A binder to this site had to cover a largely nonpolar helical surface while also accommodating the arginines, acidic side chains and loop backbone around it. The target was a DUF4304 domain-containing protein from Actinomycetes, and the binder was a 112-residue nanobody. All structures and outcomes described here were computed predictions, and none was checked by experiment.

Target sequence: MTRRAPWRAPAWFARPAPRILFLRRLADCGIQIREVRVPFRRYRGGFAFAIRLDVADLPVQTITIVFSLACPESPHVYTDGPSDSPHRYSDGALCMWYPADPGERRWNRSDGAPALLGHIVAHLLREEWWRRTGEWPGCEVIHA

Starting nanobody: EVQLVESGGGLVQAGGSLRLSCVASGITVSKAFLAWYRQPPGNERDWVATIYGTLILYADSVKGRFTVSRDNAKNTLYLQMNSLEPEDTATYYCWDYLNEIWGQGTLVTVSS

The predicted pose of the binder on its target:
């Protein structure tokens, strides 16, 4: 049998150089970063890192970003900041976009690490506005 | 009503410089969460730069060549583009993250 299913969908982060370059791009933005263990067993073998987010109009908080083997191109993003939000997944991850959203509303790995930071900050600012006013800024898509 | 209007696009030779403007109304640029995006011909929009307060972020492809700035008196966001390359050819858009509003775009063509 010459054809096995090629289980070599190796995540981009399996090689050190792409992983290091990704983190370096955030560090170049002045962001304090550390690589951490994945926060849940289901992410075993994944790539996780934490940043300290200190941005105007947000509480200082630690953001944990996880690229899993199951979803190597789309991160799961967690925070230890305020949890009250209409747009979080049941496990607490930020629901920043749907896969079906237009490309300019989503993040792709080719967009780079600083672009991901922009999406995270935008989502947290929308949550903070919602907590103060009861209104979600911009277009709201129901996230079931 | 939030409105963003880009201008300053045009034809420029490789190695040249150009400054784009995004005039805002309905928001205060100094307090807004804004970005520049660009759409090369036949391609999807690509992120270029972001500004919010003291947070300023650039795509790898433009870092060191492009600079965002604001003029609060004119309520205007700028993109200073230096050392332009043909791959910088695109329609450039201003984006308001919080209100999810695009401008109409301004075309930049970089000839070799």
């Amino acid at each position: 049998m010459t054809r096995r299913a090629p289980w070599r969908a190796p995540a981009w982060f399996a090689r050190p150089a792409p992983r290091i370059l990704f983190l370096r791009r955030l560090a170049d933005c002045g962001i304090q970063i550390r690589e951490v263990r994945v926060p849940f067993r289901r992410y075993r073998g994944g790539f996780a890192f934490a940043i300290r987010l200190d941005v105007a109009d947000l509480p200082v908080q630690t953001i944990t970003i996880v690229f899993s083997l199951a979803c190597p191109e789309s991160p799961h993003v967690y925070t230890d900041g305020p949890s009250d939000s209409p747009h979080r997944y049941s496990d607490g991850a930020l629901c920043m976009w749907y896969p079906a959203d237009p490309g300019e509303r989503r993040w792709n790995r080719s967009d780079g690490a600083p672009a991901l930071l922009g999406h995270i900050v935008a989502h947290l600012l929308r949550e903070e506005w919602w907590r103060r006013t009861g209104e979600w800024p911009g277009c709201e898509v129901i996230h079931a | 009503e939030v409105q963003l209007v880009e201008s300053g696009g045009g034809l420029v030779q490789a190695g040249g410089s150009l400054r784009l403007s995004c005039v805002a109304s309905g928001i205060t640029v100094s307090k807004a969460f804004l970005a520049w995006y660009r759409q090369p011909p036949g391609n999807e929009r690509d992120w270029v730069a972001t500004i919010y307060g003291t947070l300023i972020l650039y795509a790898d492809s433009v870092k060191g060549r492009f600079t965002v700035s604001r003029d609060n008196a004119k309520n205007t966001l700028y993109l200073q583009m230096n050392s332009l390359e043909p791959e910088d050819t695109a329609t450039y858009y201003c984006w308001d993250y919080l209100n999810e509003i695009w401008g109409q775009g301004t075309l930049v063509t970089v000839s070799s």

Residues were numbered sequentially along each chain, without an antibody numbering scheme. Each variant was compared with the parent sequence, meaning the best design up to that point, and every replacement was in the binder.

The first variant combined Thr28→Asp in CDR1 with Glu100→Tyr in CDR3. Thr28 had no lasting contact, while Glu100 formed salt bridges with target Arg105 and Arg126, lay against Gly138 and hydrogen-bonded to the Cys139 backbone. When the binder took on both replacements, its predicted engagement with the target was enhanced, and this variant became the parent sequence. Binder Asp28 made no steady contact either. Tyr100 rested against target Arg105, Arg126, Gly138 and Cys139 and hydrogen-bonded to Arg126. An aromatic ring beside arginines may have more than repaid the lost salt bridges, although neither replacement was tried alone.

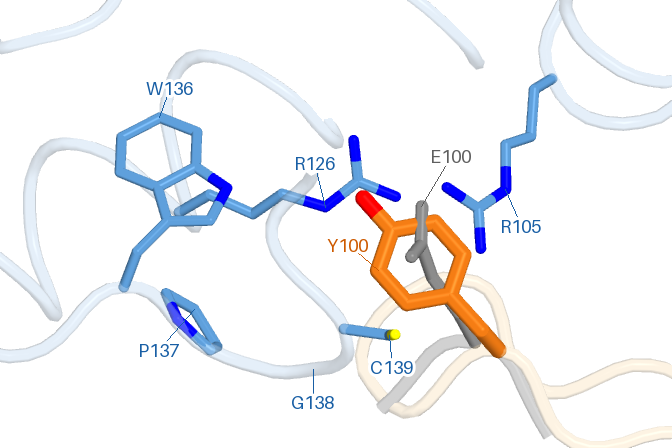
Glu100→Tyr, with the old side chain in gray, the new one in orange, and target residues including Arg105, Arg126, Gly138 and Cys139 in blue. Only one of the repeated predictions is pictured each time, with dashes for its possible hydrogen bonds; the text counts only contacts that most of the models share.

Leu57→Ile altered a CDR2 residue that sat against target Cys29, Pro114 and Leu117. Once it was made, the modelled interaction was severely undermined, and Leu57 stayed. The binder could no longer be placed reliably. Since the two side chains are isomers, the site probably cared about shape, and branching next to the backbone may have fitted poorly.

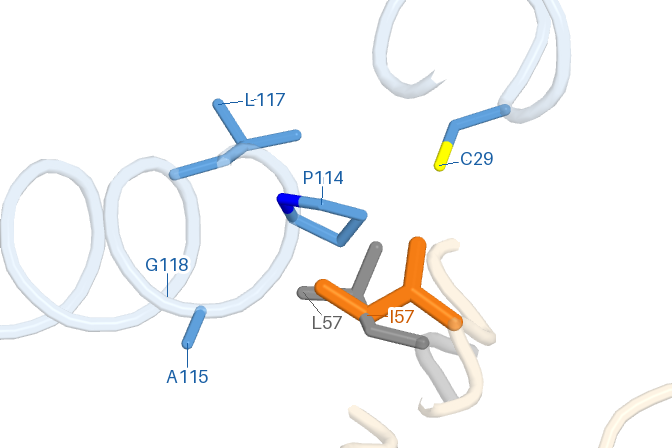
Leu57→Ile beside target Cys29, Pro114 and Leu117.

Phe33→Met in CDR1 came with Thr54→Ser in CDR2. Phe33 covered target Gly118, Val121, Ala122 and Leu125 on one helix face, and Thr54 had no regular partner. With both adopted, the target was predicted to be held more tightly, and both entered the parent sequence. Met33 covered the same residues, and Ser54 made no steady contact. The contacts did not explain the gain, though a flexible methionine might follow the helix surface better than a rigid ring.

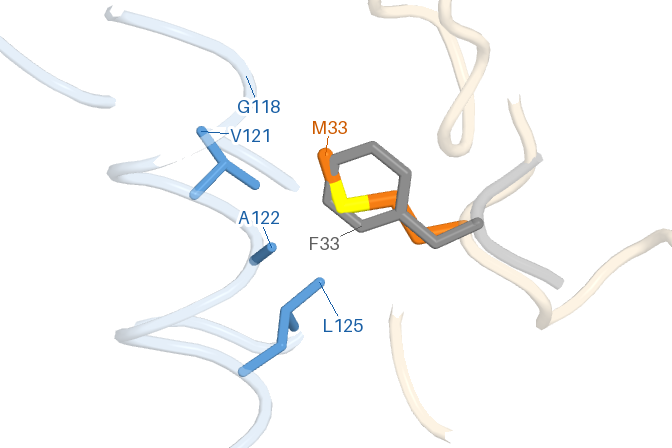
Phe33→Met with target Gly118, Val121, Ala122 and Leu125.

Leu55→Asn changed a CDR2 residue that only grazed target Leu117 and Val121. In this variant, computed recognition of the target was far poorer, so Leu55 was kept. No dependable binding geometry emerged. A polar amide may have been costly beside these nonpolar residues, however light the original contact.

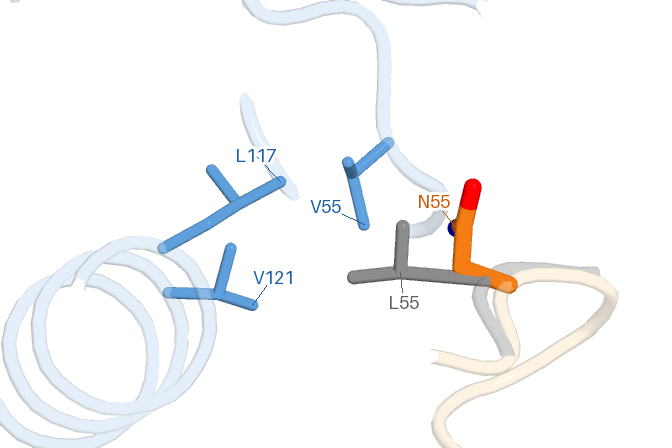
Leu55→Asn near target Val55, Leu117 and Val121.

Ser54→Thr restored the original residue at a CDR2 position with no stable target contact. Once threonine was back in the sequence, predicted affinity was higher, and the replacement was carried forward. Thr54 still had no partner, so any effect was presumably indirect, perhaps through loop shape. The new parent sequence differed from the first variant only by Met33, which assigned the earlier gain to the methionine.

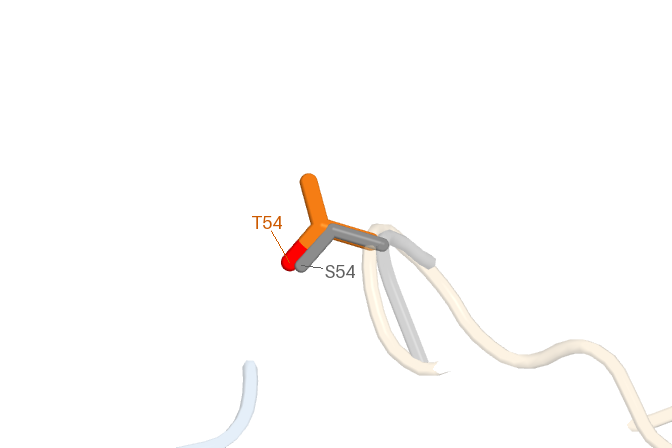
Ser54→Thr, with no target residue near enough to be drawn.

Asn99→Asp put a charge on a CDR3 residue that brushed target Gly138. Under this replacement, the modelled interface became neither clearly stronger nor weaker, and the parent sequence kept Asn99. Aspartate made the same faint contact, suggesting that this peripheral position hardly distinguished an amide from a carboxylate.

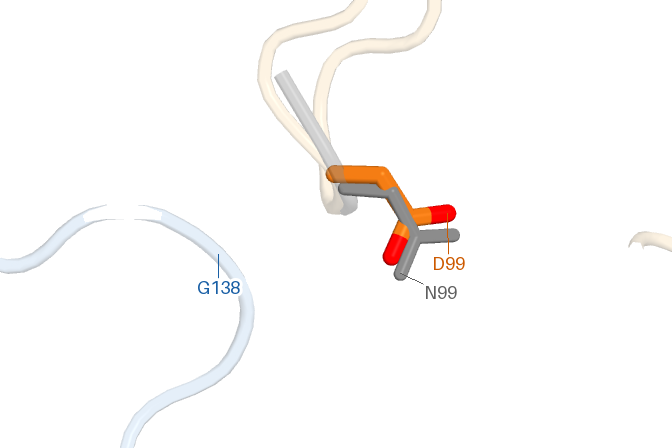
Asn99→Asp next to target Gly138.

Leu55→Val was paired with Tyr100→Gln. Leu55 lightly touched target Val55, Leu117 and Val121, while Tyr100 lay against Arg105, Arg126 and the loop from Pro137 to Cys139. When the binder took on this pair, its expected engagement was greatly impaired, and the pair was dropped. Binder Val55 had no steady contact. Gln100 touched target Arg126 and hydrogen-bonded to Arg105 and the Cys139 backbone, but binder Met33, Tyr52 and Leu57 all lost some packing. The smaller side chains may have loosened the wider interface.

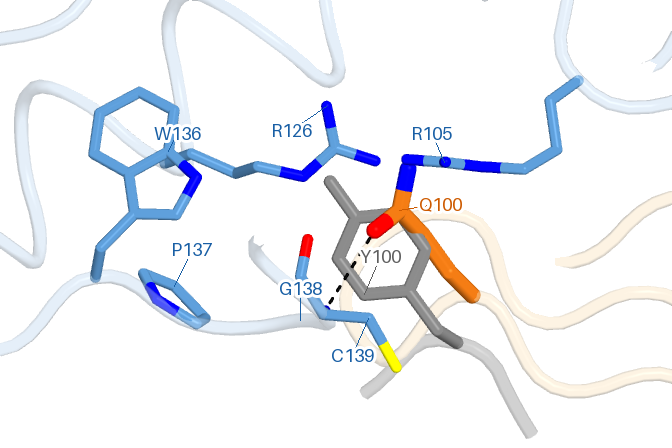
Tyr100→Gln among target Arg105, Arg126 and residues Trp136 to Cys139.

Tyr52→Ile and Leu57→Tyr both fell in CDR2. Tyr52 contacted target Ala56 and Leu125 and hydrogen-bonded to Asp57 and the Ala56 backbone, while Leu57 met Cys29, Pro114 and Leu117. Once both were made, the predicted interaction was undermined, and neither was kept. Ile52 lay on target Gly118, Val121 and Ala122, and Tyr57 retained the leucine's partners while adding hydrogen bonds to the Pro114 and Gly118 backbone. The binder shifted, drawing its Met33 off Gly118 and Val121 and bringing its Asp60 near target Asp28. That repulsion and the lost Tyr52 bonds may have outweighed the new contacts.

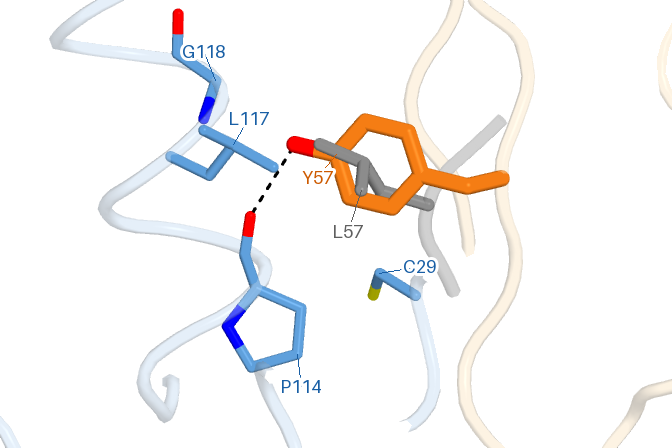
Leu57→Tyr with target Cys29, Pro114, Leu117 and Gly118.

Tyr97→Phe and Tyr100→His changed CDR3. Tyr97 touched target Ala122 and bonded through its own backbone to Arg126, while Tyr100 spanned the target's arginines and the Pro137 to Cys139 loop. With these adopted, the target was expected to be held more weakly, and the parent sequence stood. Phe97 reproduced the tyrosine's contacts. His100 hydrogen-bonded to Arg105 and Arg126 but no longer lay against Arg126, Pro137 or Cys139. The smaller ring was thus the likelier cause, though it was not tested separately.

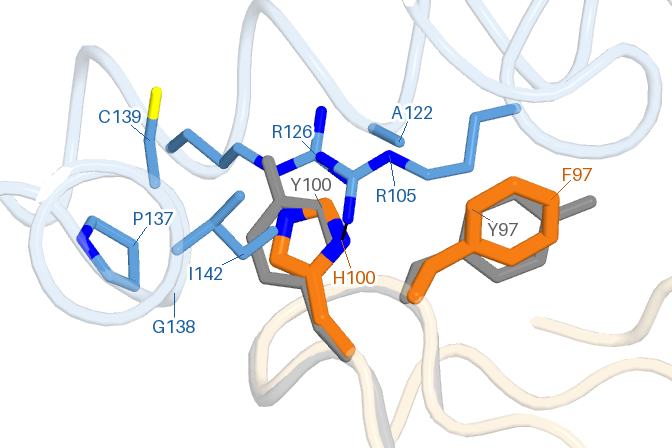
Tyr97→Phe and Tyr100→His near target Arg105, Ala122, Arg126 and Gly138.

Met33→Glu accompanied Leu98→Met. Met33 covered the target helix from Gly118 to Leu125, and Leu98 in CDR3 skimmed Ala122, Leu125, Arg126, Pro137 and Gly138. In this variant, predicted recognition was poorer, and it was set aside. Met98 settled more firmly on target Leu125, Arg126 and Pro137. Glu33 hydrogen-bonded to the Ala122 backbone but lost Gly118 and Leu125. Stripping water from a carboxylate on this nonpolar face plausibly cost more than the added packing returned.

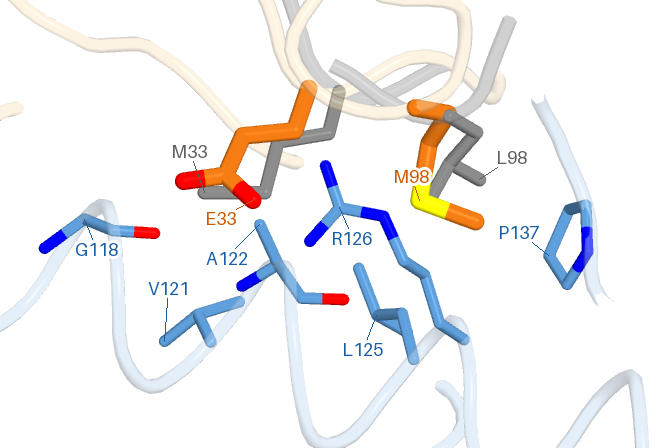
Met33→Glu and Leu98→Met with target Val121, Ala122, Leu125, Arg126 and Pro137.

Tyr52→Leu and Leu98→Ser replaced the tyrosine bonded to target Ala56 and Asp57 and the leucine loosely touching the region around Arg126. Once they were in the sequence, computed affinity was much lower, and both were discarded. The complex was too uncertain for contacts to be assigned. Leucine lacks the tyrosine's hydroxyl and serine offers little nonpolar surface, so either could have contributed.

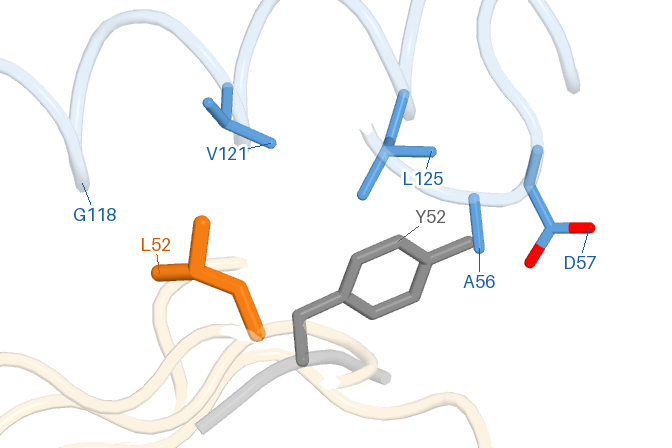
Tyr52→Leu near target Ala56, Asp57 and Leu125.

Tyr52→Gln and Tyr100→Arg exchanged the rings that hydrogen-bonded to target Asp57 and Arg126, respectively. Under these replacements, the predicted interface became far weaker, and both tyrosines stayed. The binder moved, leaving Gln52 against target Leu125 alone and Arg100 close to Arg126. Repulsion between the arginines probably compounded the loss of ring packing and hydrogen bonds.

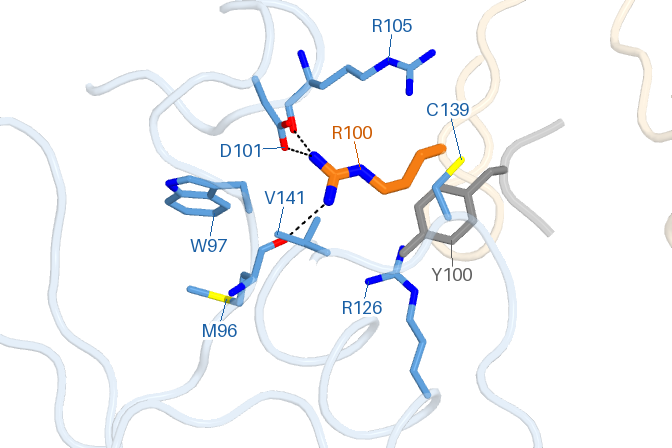
Tyr100→Arg with target residues including Asp101, Arg105, Arg126 and Cys139.

Met33→Leu was combined with Leu98→Asn. Met33 lay across target Gly118, Val121, Ala122 and Leu125, and Leu98 made glancing contacts nearby. When the binder took these on, its modelled engagement was sharply impaired, and the parent sequence was retained. Leu33 reached only Val121 and Ala122, Asn98 remained marginal, and binder Tyr52 lost its hold on target Ala56. Branched leucine may have followed the helix less well, but its effect could not be separated from that of the polar Asn98.

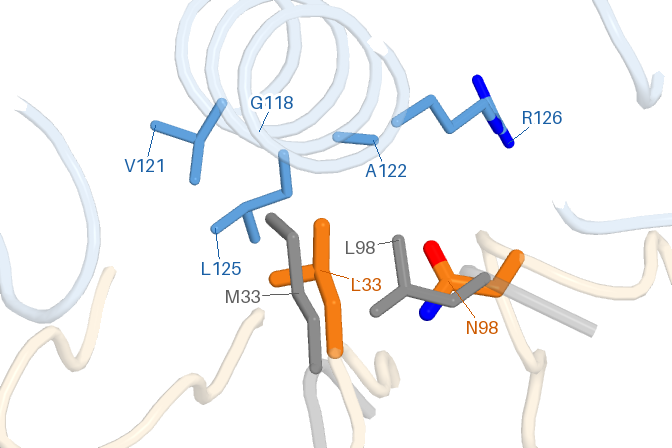
Met33→Leu and Leu98→Asn along target Gly118, Val121, Ala122, Leu125 and Arg126.

Tyr52→Ser and Leu98→Phe shrank the partner of target Ala56, Asp57 and Leu125 and enlarged the residue skimming the helix and the Pro137 loop. Once they were made, the computed interaction was badly undermined, and neither was carried forward. Phe98 pressed against target Ala122, Leu125 and Arg126, its backbone bonding to Arg126 and Cys139. Ser52 scarcely reached Leu125, however, and binder Tyr97 and Tyr100 lost contacts with Arg126. The new ring may have displaced its neighbours while doing nothing to replace Tyr52.

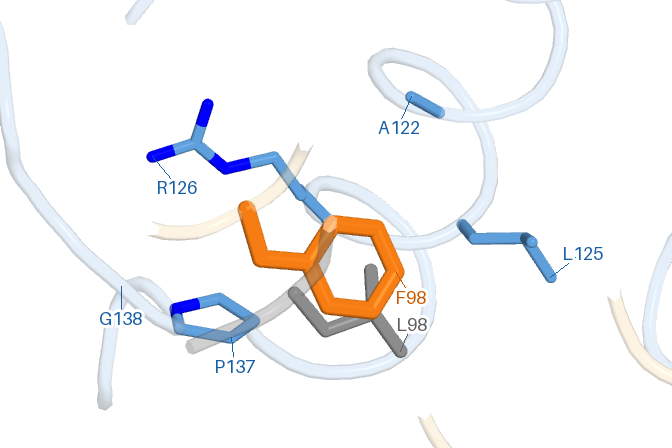
Leu98→Phe beside target Ala122, Leu125, Arg126, Pro137 and Gly138.

Leu55→Thr came with Tyr100→Ile. Leu55 bordered target Val55, Leu117 and Val121, and Tyr100 rested on Arg105, Arg126 and the adjacent loop. With both adopted, the target was predicted to be held far more weakly, and the variant was dropped. No reliable arrangement was found, so contacts offered no explanation. Reduced nonpolar surface at binder position 55 and loss of the ring at 100 were both plausible causes.

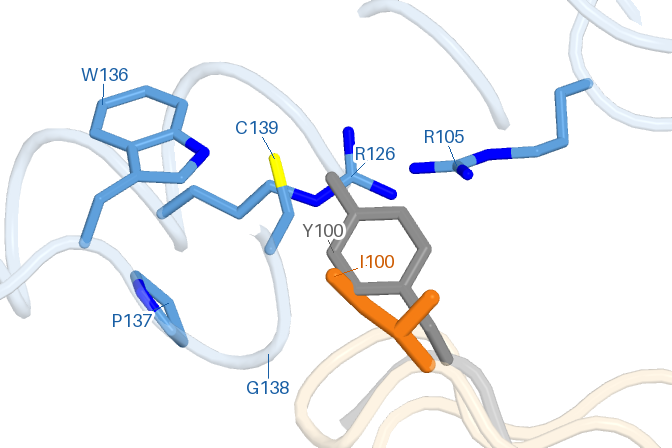
Tyr100→Ile with target Arg105, Arg126 and residues Trp136 to Cys139.

Leu57→Tyr was next paired with Tyr97→Val. Leu57 occupied the patch formed by target Cys29, Pro114 and Leu117, and Tyr97 met Ala122 and Arg126. In this variant, modelled recognition was much poorer, leaving the parent sequence unchanged. The binder's position was unresolved. Extra bulk at 57 and lost bulk at 97 might each have disturbed the fit.

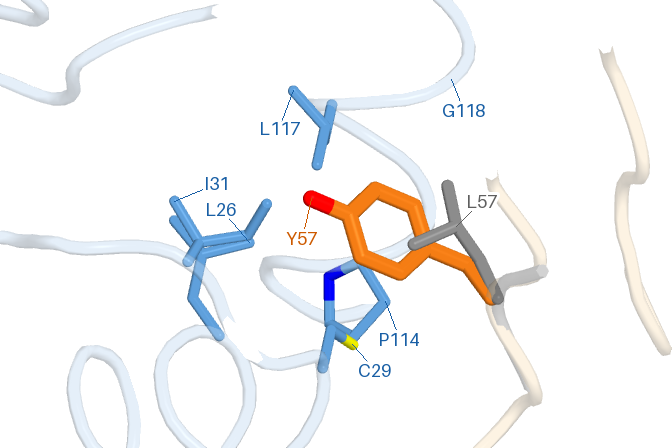
Leu57→Tyr near target Leu26, Cys29, Ile31, Pro114 and Leu117.

Leu57→Pro with Tyr97→Val altered the same residues, which faced the target's Cys29 patch and Ala122, respectively. Once these were in the sequence, predicted affinity was far lower, and they were not kept. The binder shifted so that Pro57 met target Val55, Val121 and Leu125, while Val97 only brushed Ala122 and Arg126. Proline's constrained backbone and short reach may have been unsuited to the leucine's site, although Val97 could have shared responsibility.

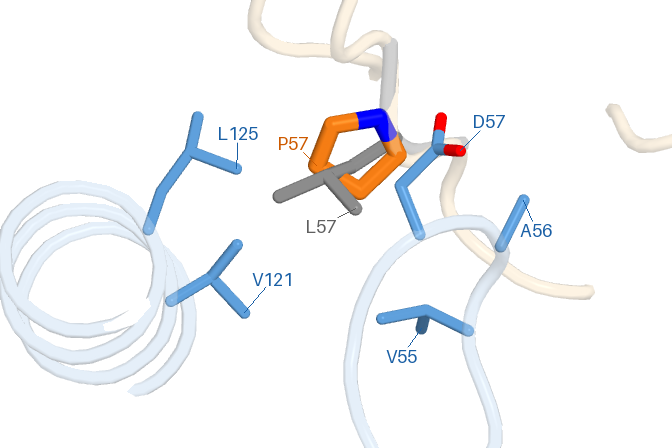
Leu57→Pro with target Val55, Ala56, Asp57, Val121 and Leu125.

The best design overall carried Thr28→Asp, Phe33→Met and Glu100→Tyr. It was predicted to be far better than the starting nanobody, and its interface was modelled with confidence.

Final nanobody: EVQLVESGGGLVQAGGSLRLSCVASGIDVSKAMLAWYRQPPGNERDWVATIYGTLILYADSVKGRFTVSRDNAKNTLYLQMNSLEPEDTATYYCWDYLNYIWGQGTLVTVSS

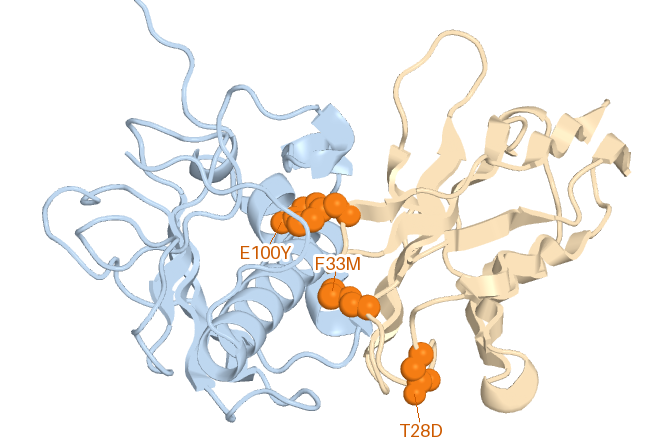
The final complex, with the target in pale blue, the binder in pale orange and the side chains that differ from the start as orange spheres.

The predictions favored closely fitting nonpolar side chains on the target's helices: methionine at binder position 33 across Gly118, Val121, Ala122 and Leu125, and leucine at 57 against Cys29, Pro114 and Leu117. Leucine was also preferred at 55, despite its light contact. They favored tyrosines where packing and hydrogen bonding were both available, at 52 beside target Ala56 and Asp57 and at 100 against Arg105, Arg126 and the neighbouring loop, though that evidence came only from paired replacements. Binder Tyr97 added contact with Ala122 and a backbone bond to Arg126. In the framework, Trp47 met target Pro114 and Ala115, Asp60 formed a salt bridge with Arg25, and Trp102 touched Glu104, but none of these was varied.

Single replacements argued against isoleucine at binder position 57, asparagine at 55 and serine at 54. Less directly, the predictions disfavored a negative charge at 33, a positive charge at 100, and smaller side chains in place of Tyr52 or Tyr100. They generally favored keeping broad, well-fitted packing over trading it for new hydrogen bonds.